Mutating a minibinder against a Dialister four-helix bundle

The target is a four-helix bundle protein from Dialister, and the sequence used may be a single domain of it.

Target sequence: MKSYKNMLVWQEARALKQDVYDLTYRFPKSELYAMTSQLRRAATSIGLNIAEGAGRGTVRDYIHFLYNARGSCYEVETALLYSVDLHYITEKDLVPILRKNAKVSWLINKLIDGLEQKMNSEDKMKITCDEIEIYDGNG

Starting binder, 83 residues: SSSRRRRERALYEEFKREALEFVDNSDRRGDEGAREAQAEIDSGGGSSSSRLIAESYRIERDAARALRPPLLAHFARVDRELA

Computed backbone of the complex, before any changes:
């Protein structure tokens, strides 16, 4: 069976999580249970939601988890910007991680868009088939 | 200054390289994943989840293929302006 672990979105999310962990080692110990914890949780949640969605049997459930993953990308972005505001990291540190987060978010959006198109197309095809079947069945 | 212009060009070239690598990776990995997942489905190993994973790979591939032409055109235009 083909694993979701070879998908680029999952691989990039995994790499992003590692970058966040590496970066947050610099944060003050006073943030360990605040900013550090929150940023690490958000970064980890991206990959976890992608994996959970891939294990679901319906497009609707899959999209639901992809939306959760996207929300976690927004949390990572916001917390990283706050980290620069608080002088825990520099803009030089920020830019590469923000770019990786943007790549992950872009892939998630493409998956959502593509899966929604597939779901809508299947719904339209089912309605058309039902109409033909009803027509033929009345004949 | 020439020093500032040289640094700005270096930053642009790095961004261009990263963008093209990302597109190429998404295309390659998506195509390989889709082909392998479809082969498993064709051999009778498919499920609802397996088919959605195969579709996900195709989406990654197709999105990259759609992005590549306008991205290349953009970089060609910027390259000419910097020449």
């Amino acid at each position: 069976m083909k694993s979701y672990k070879n998908m680029l979105v999952w691989q990039e999310a995994r790499a992003l999580k590692q970058d966040v962990y590496d970066l947050t080692y610099r944060f003050p110990k006073s943030e360990l249970y605040a900013m550090t914890s929150q940023l690490r949780r958000a970064a980890t949640s991206i990959g976890l939601n992608i994996a959970e969605g891939a294990g679901r049997g319906t497009v609707r459930d899959y999209i639901h988890f992809l939306y959760n993953a996207r929300g976690s990308c927004y949390e990572v972005e916001t917390a990283l910007l706050y980290s620069v505001d608080l002088h825990y990291i520099t803009e030089k540190d920020l830019v590469p991680i923000l770019r990786k987060n943007a790549k992950v978010s872009w892939l998630i959006n493409k998956l959502i868009d593509g899966l929604e198109q597939k779901m809508n197309s299947e719904d339209k095809m089912k309605i058309t088939c039902d109409e033909i079947e009803i027509y033929d069945g009345n004949g | 200054s020439s020093s500032r212009r040289r640094r700005e060009r270096a930053l642009y070239e790095e961004f261009k390289r990263e963008a093209l690598e990302f597109v190429d990776n998404s295309d390659r990995r998506g195509d390989e994943g889709a082909r392998e997942a479809q082969a498993e489905i064709d051999s009778g190993g498919g499920s609802s989840s397996s088919r959605l994973i195969a579709e996900s790979y195709r989406i990654e591939r197709d999105a990259a293929r759609a992005l590549r032409p306008p991205l290349l055109a953009h970089f060609a235009r910027v390259d000419r302006e910097l020449a």

The site includes the target's N-terminal stretch around M7 and L8, the region from G53 to Y62, and a helical face running from R99 to K118. The binder meets it with two helices. All structures and binding effects here are computed by a model, and none is an experimental measurement. Mutations always refer to the binder.

Trial 1 makes S56A and L67H in the starting design, and the pair is expected to help. S56 lay against target M7 and hydrogen-bonded to target Y62, while alanine gives up the bond and rests against both. H67 takes over leucine's contact with target W106. Alanine's preference for helices may contribute, though the two effects cannot be separated. Both mutations are carried forward.

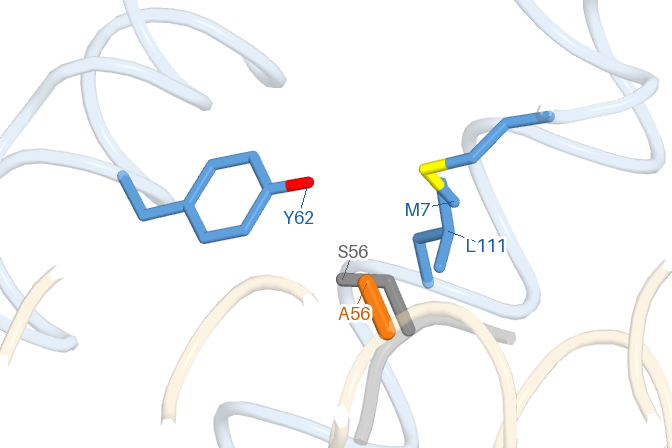
S56A beside target M7, Y62 and L111, with the old side chain gray, the new one orange and target residues blue. Each close-up shows one of several predicted models, with close polar atoms joined by dashes; the text counts only contacts that most of the models share.

Trial 2, F22W with E60D, is predicted to destabilize the complex severely relative to the best design so far. The model finds no reliable placement for the binder. F22 sat among target L8, K103, W106 and L107, where tryptophan may be too bulky, and aspartate may fall short of the target backbone that E60 reached. Neither is kept.

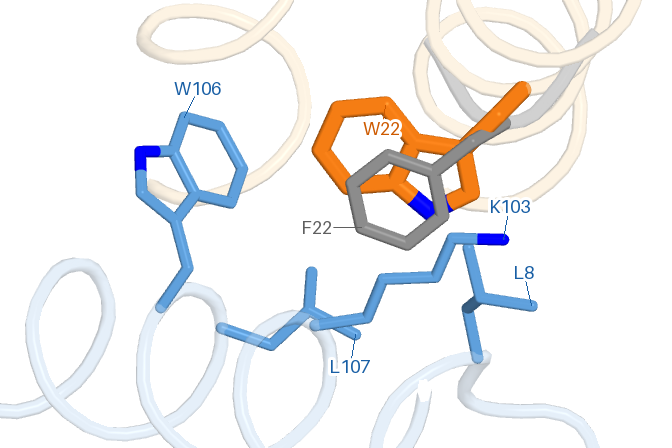
F22W laid onto the earlier design's pose, with target L8, K103, W106 and L107.

Trial 3 tries E18N and S48D, which leave predicted binding about the same. Position 18 goes from grazing target R99 to grazing target K103. D48 lies against target G57, whose backbone the serine hydrogen-bonded. These light contacts seem to matter little, and the best design so far stands.

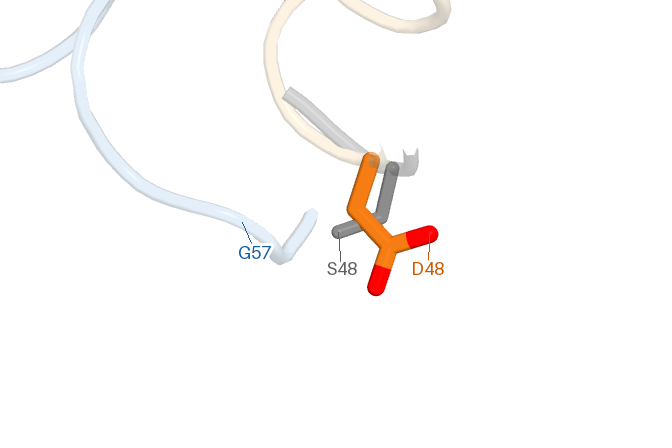
S48D next to target G57.

With S26V and L52Q, trial 4 is more likely to bind, by the model. Serine only brushed target L8 and L107, whereas valine settles against both, a sensible match for nonpolar side chains. L52 lay along target G57, T58, V59 and Y62. Glutamine stays against the latter two and adds hydrogen bonds to the backbone of target R56 and V59. Either mutation could drive the gain, and both are kept.

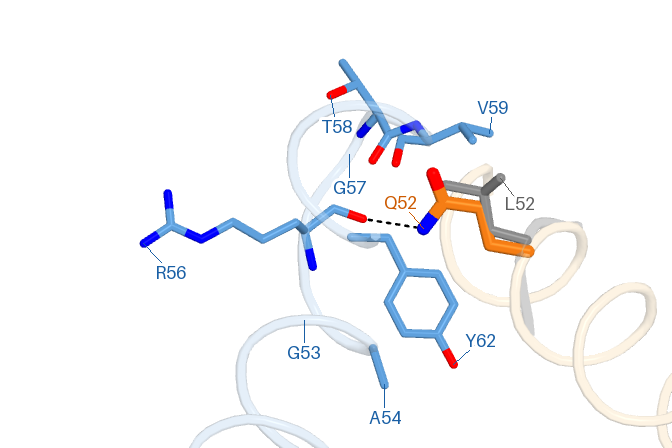
L52Q with target G53, A54, R56 to V59, and Y62.

Trial 5 combines E18L and A63E and is expected to hurt badly. No dependable complex emerges. E18 had little contact to lose, while A63 sat against target K110. Glutamate might seem a good partner for that lysine, but there may be no room for it. The pair is dropped.

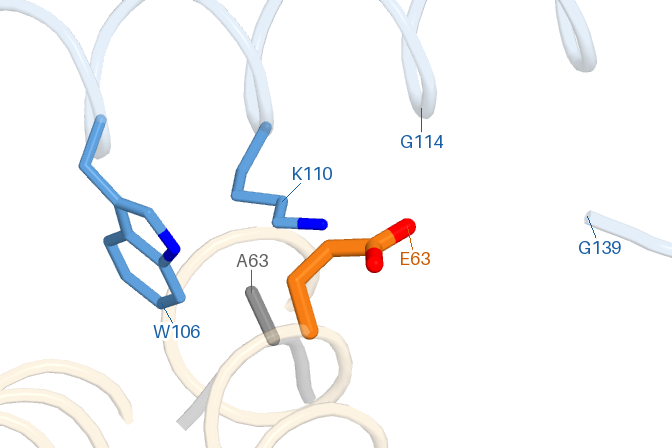
A63E with target W106, K110, G114 and G139.

In trial 6, V26F and A63Q make binding much less likely, by the model. F26 extends valine's contacts to target W106 and K110, and Q63 keeps alanine's contact with K110 while hydrogen-bonding to its backbone. Elsewhere, binder F15 leaves target R99 and binder E60 leaves target L107. The larger residues may disturb the fit, but the contacts do not clearly explain so large a loss. Both are discarded.

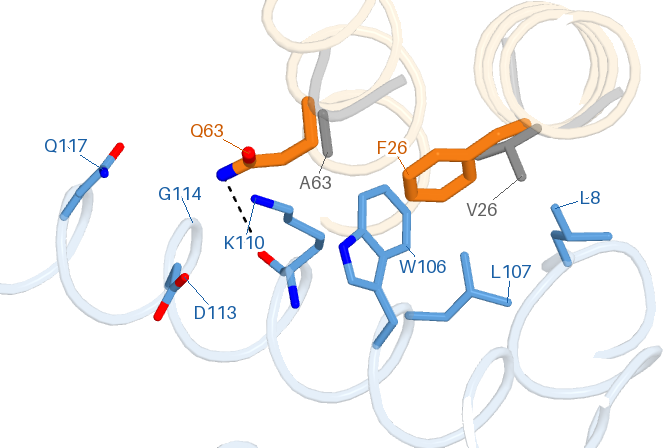
V26F and A63Q with target L8, W106, L107, K110, D113, G114 and Q117.

Trial 7 introduces I59V and A63G, which are predicted to destabilize the complex greatly. Valine still meets target L111 and G114 but misses L115, which isoleucine reached. Glycine only skims target W106 and K110. Thinner packing and a more flexible helix are plausible causes, so I59 and A63 stay.

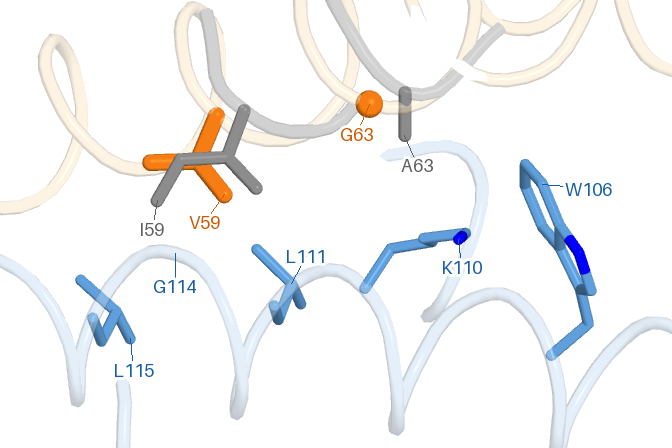
I59V and A63G with target W106, K110, L111, G114 and L115.

For trial 8 the mutations are N25P and Q52I, and they are expected to hurt considerably. Position 25 hardly meets target L8 in either form, but proline can distort a helix. Isoleucine lies along target G57 to V59 and Y62 and cannot make glutamine's hydrogen bonds. Binder R29 also loses its bond to the backbone of target N6. The variant is set aside.

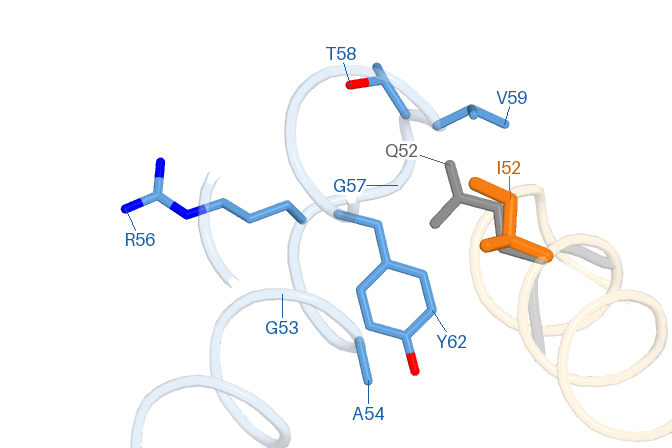
Q52I with target G53, A54, R56 to V59, and Y62.

Trial 9, Y57R with E60I, is far less likely to bind, by the model. Its placement on the target is uncertain. Y57 lay on target N6 and M7 and bonded to the backbone of S3 and M7, while E60 touched target M7 and L107 and bonded to the backbone of V9. Replacing both may loosen the hold on the target's N-terminal stretch. Neither goes forward.

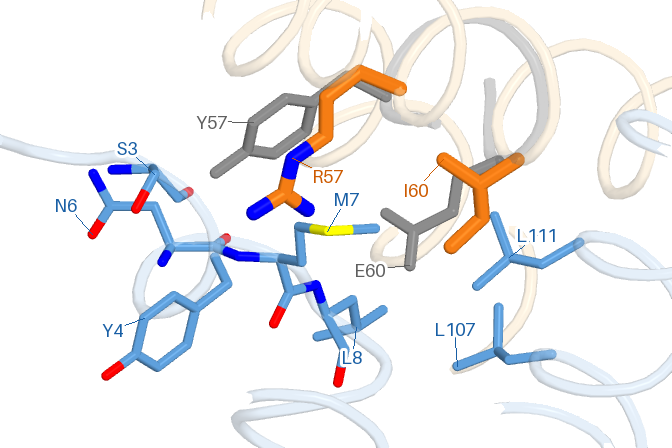
Y57R and E60I laid onto the earlier design's pose, with target S3, Y4, N6, M7, L8, L107 and L111.

R29A and A64E, in trial 10, are predicted to destabilize the complex strongly. Alanine loses arginine's hydrogen bond to the backbone of target N6. Where A64 just grazed target W106, glutamate lies against it and forms a salt bridge with target K103. However, binder F22 loses target W106 and L107, and V26 loses L107 too, which may outweigh the new charge pair. Both mutations are dropped.

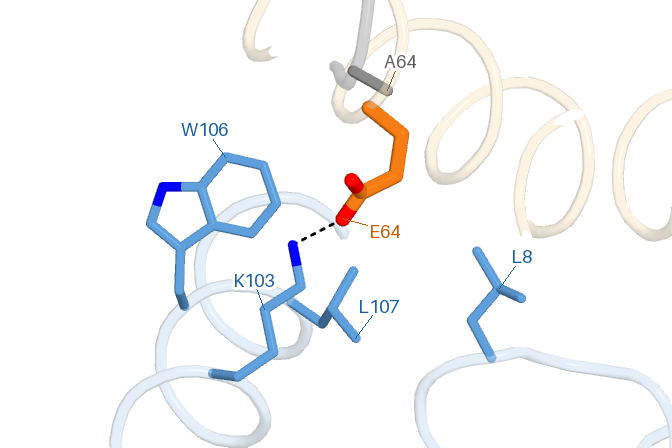
A64E with target L8, K103, W106 and L107.

Trial 11 makes Q52Y and A63D, a combination expected to hurt a great deal. The model cannot settle on a bound arrangement. Tyrosine probably cannot reproduce glutamine's bonds to the backbone of target R56 and V59, and aspartate may crowd target K110. Neither is retained.

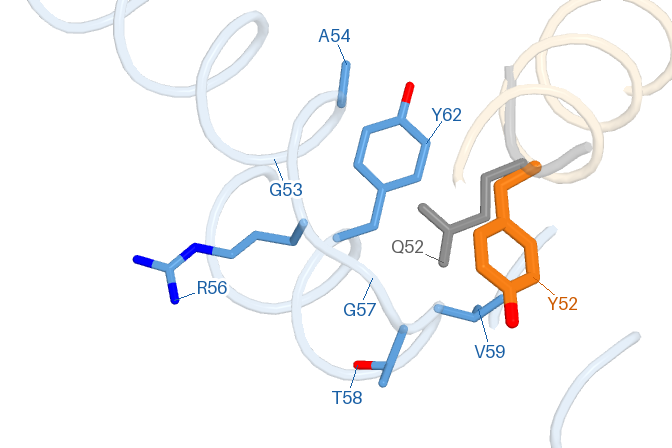
Q52Y with target G53, A54, R56 to V59, and Y62.

Trial 12 pairs E18Y with E60R and, by the model, is much less likely to bind. There is no trustworthy structure from which to read new contacts. The mutations remove acidic residues facing a helix that carries target R99, K103 and K110, and add a positive charge that may be repelled. The best design so far is unchanged.

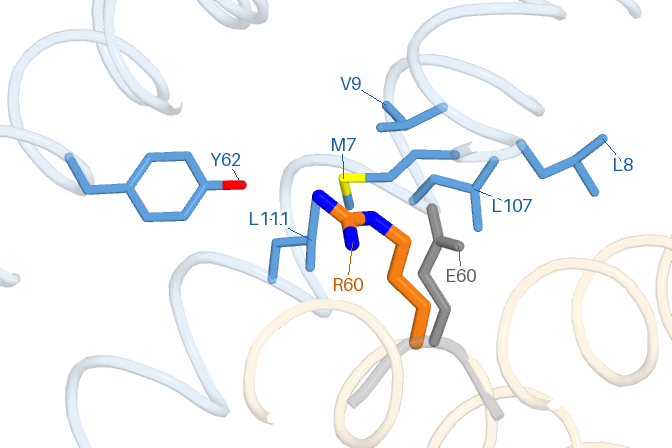
E60R laid onto the earlier design's pose, with target M7, L8, V9, Y62, L107 and L111.

In trial 13, E60A and A73P are predicted to destabilize the complex substantially. Alanine keeps none of glutamate's contacts with target M7, V9 and L107, and binder A56 loses target M7. Position 73 has no lasting target contact before or after, although proline could disrupt the second helix. The pair is discarded.

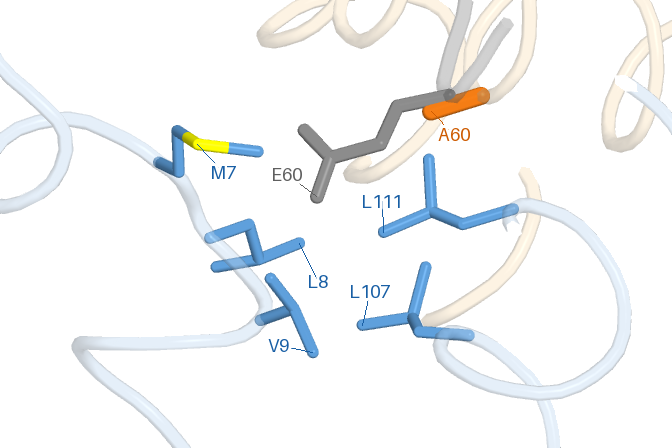
E60A with target M7, L8, V9, L107 and L111.

Trial 14 tests F22L and A63P, which are expected to hurt severely. No convincing complex is found. Leucine may fill the space by target W106 and L107 less well than phenylalanine, and proline may bend the helix where alanine met target K110. Neither is kept.

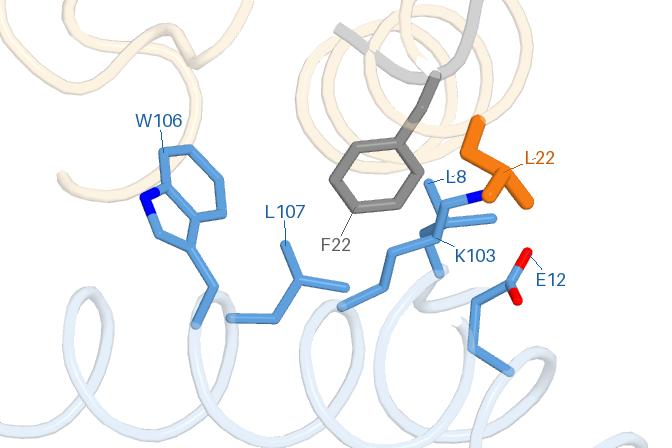
F22L laid onto the earlier design's pose, with target L8, E12, K103, W106 and L107.

With R29L and A63M, trial 15 becomes far less likely to bind, by the model. The binder's position is again unresolved. Leucine cannot supply arginine's hydrogen bond to target N6, and methionine needs much more room beside target K110 than alanine does. R29 and A63 stay.

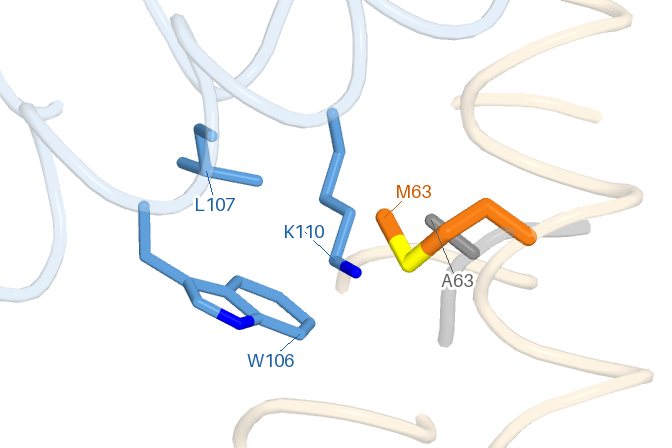
A63M with target W106, L107 and K110.

Trial 16, F22W with A64Y, is predicted to destabilize the complex sharply. It yields no reliable bound structure. F22 lay against target W106 and A64 grazed it, so larger rings at both positions may compete for space. Tryptophan has fared poorly here with two different partners, which casts suspicion on it without isolating it. The variant is dropped.

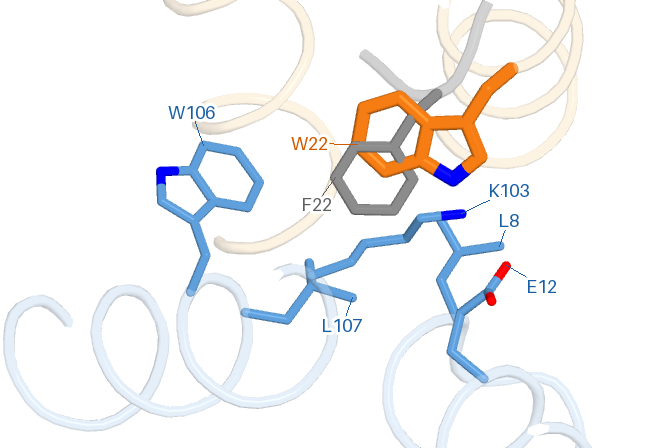
F22W with target L8, E12, K103, W106 and L107.

Trial 17 makes E18D and E60M, and they are expected to help. Whereas E18 only brushed target R99, aspartate forms salt bridges with R99 and K103. Methionine gives up glutamate's contacts with target M7 and V9 and lies against target L107, K110 and L111. Binder V26 also gains target W106. Better charge pairing and a flexible nonpolar chain beside the leucines could both contribute, and both mutations are kept.

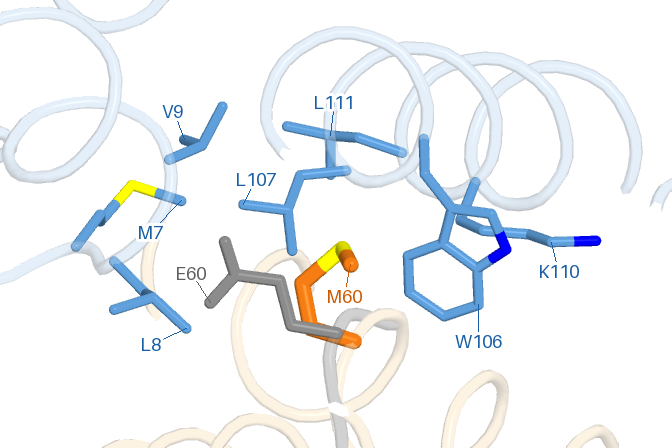
E60M with target M7, L8, V9, W106, L107, K110 and L111.

The best design overall comes from trial 17 and carries E18D, S26V, L52Q, S56A, E60M and L67H. It is predicted to bind far better than the starting design, with a confidently modelled interface.

Final binder: SSSRRRRERALYEEFKRDALEFVDNVDRRGDEGAREAQAEIDSGGGSSSSRQIAEAYRIMRDAARAHRPPLLAHFARVDRELA

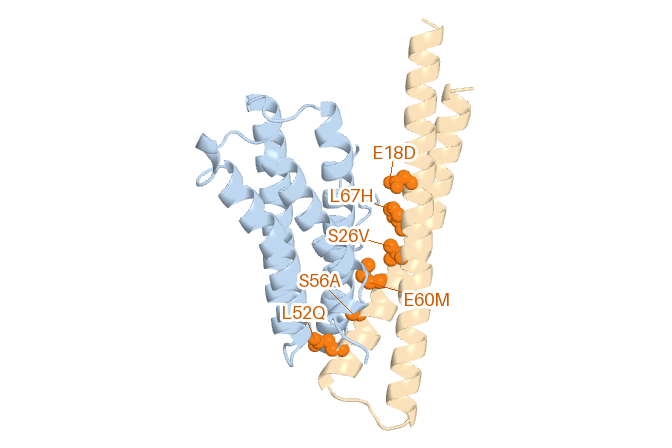
The whole final complex, with the target pale blue, the binder pale orange and side chains that differ from the start as orange spheres.

Because every trial changes two positions, the preferences of single residues remain inferences. The predictions favor a closely fitted nonpolar center. Binder F22 and V26 cover target W106 and L107, with V26 also reaching L8. Binder I59 and M60 meet target L111 and its neighbors, H67 rests on target W106, and Y57 lies on target M7. Position 60 seems to need a long, unbranched side chain that is not positively charged, as glutamate and methionine both are.

Around that center, the predictions favor acidic residues opposite basic ones: binder E14 and D18 by target R99 and K103, E36 by target K2, and E55 by target K118. They also favor side chains that can hydrogen-bond to the target backbone, namely R29 to target N6 and Q52 to target R56. Alanine appears to suit position 63, since every variant replacing it fares much worse in the model. The predictions argue against swapping F22, adding bulk at positions 26 and 64, shortening I59, or putting proline into either helix.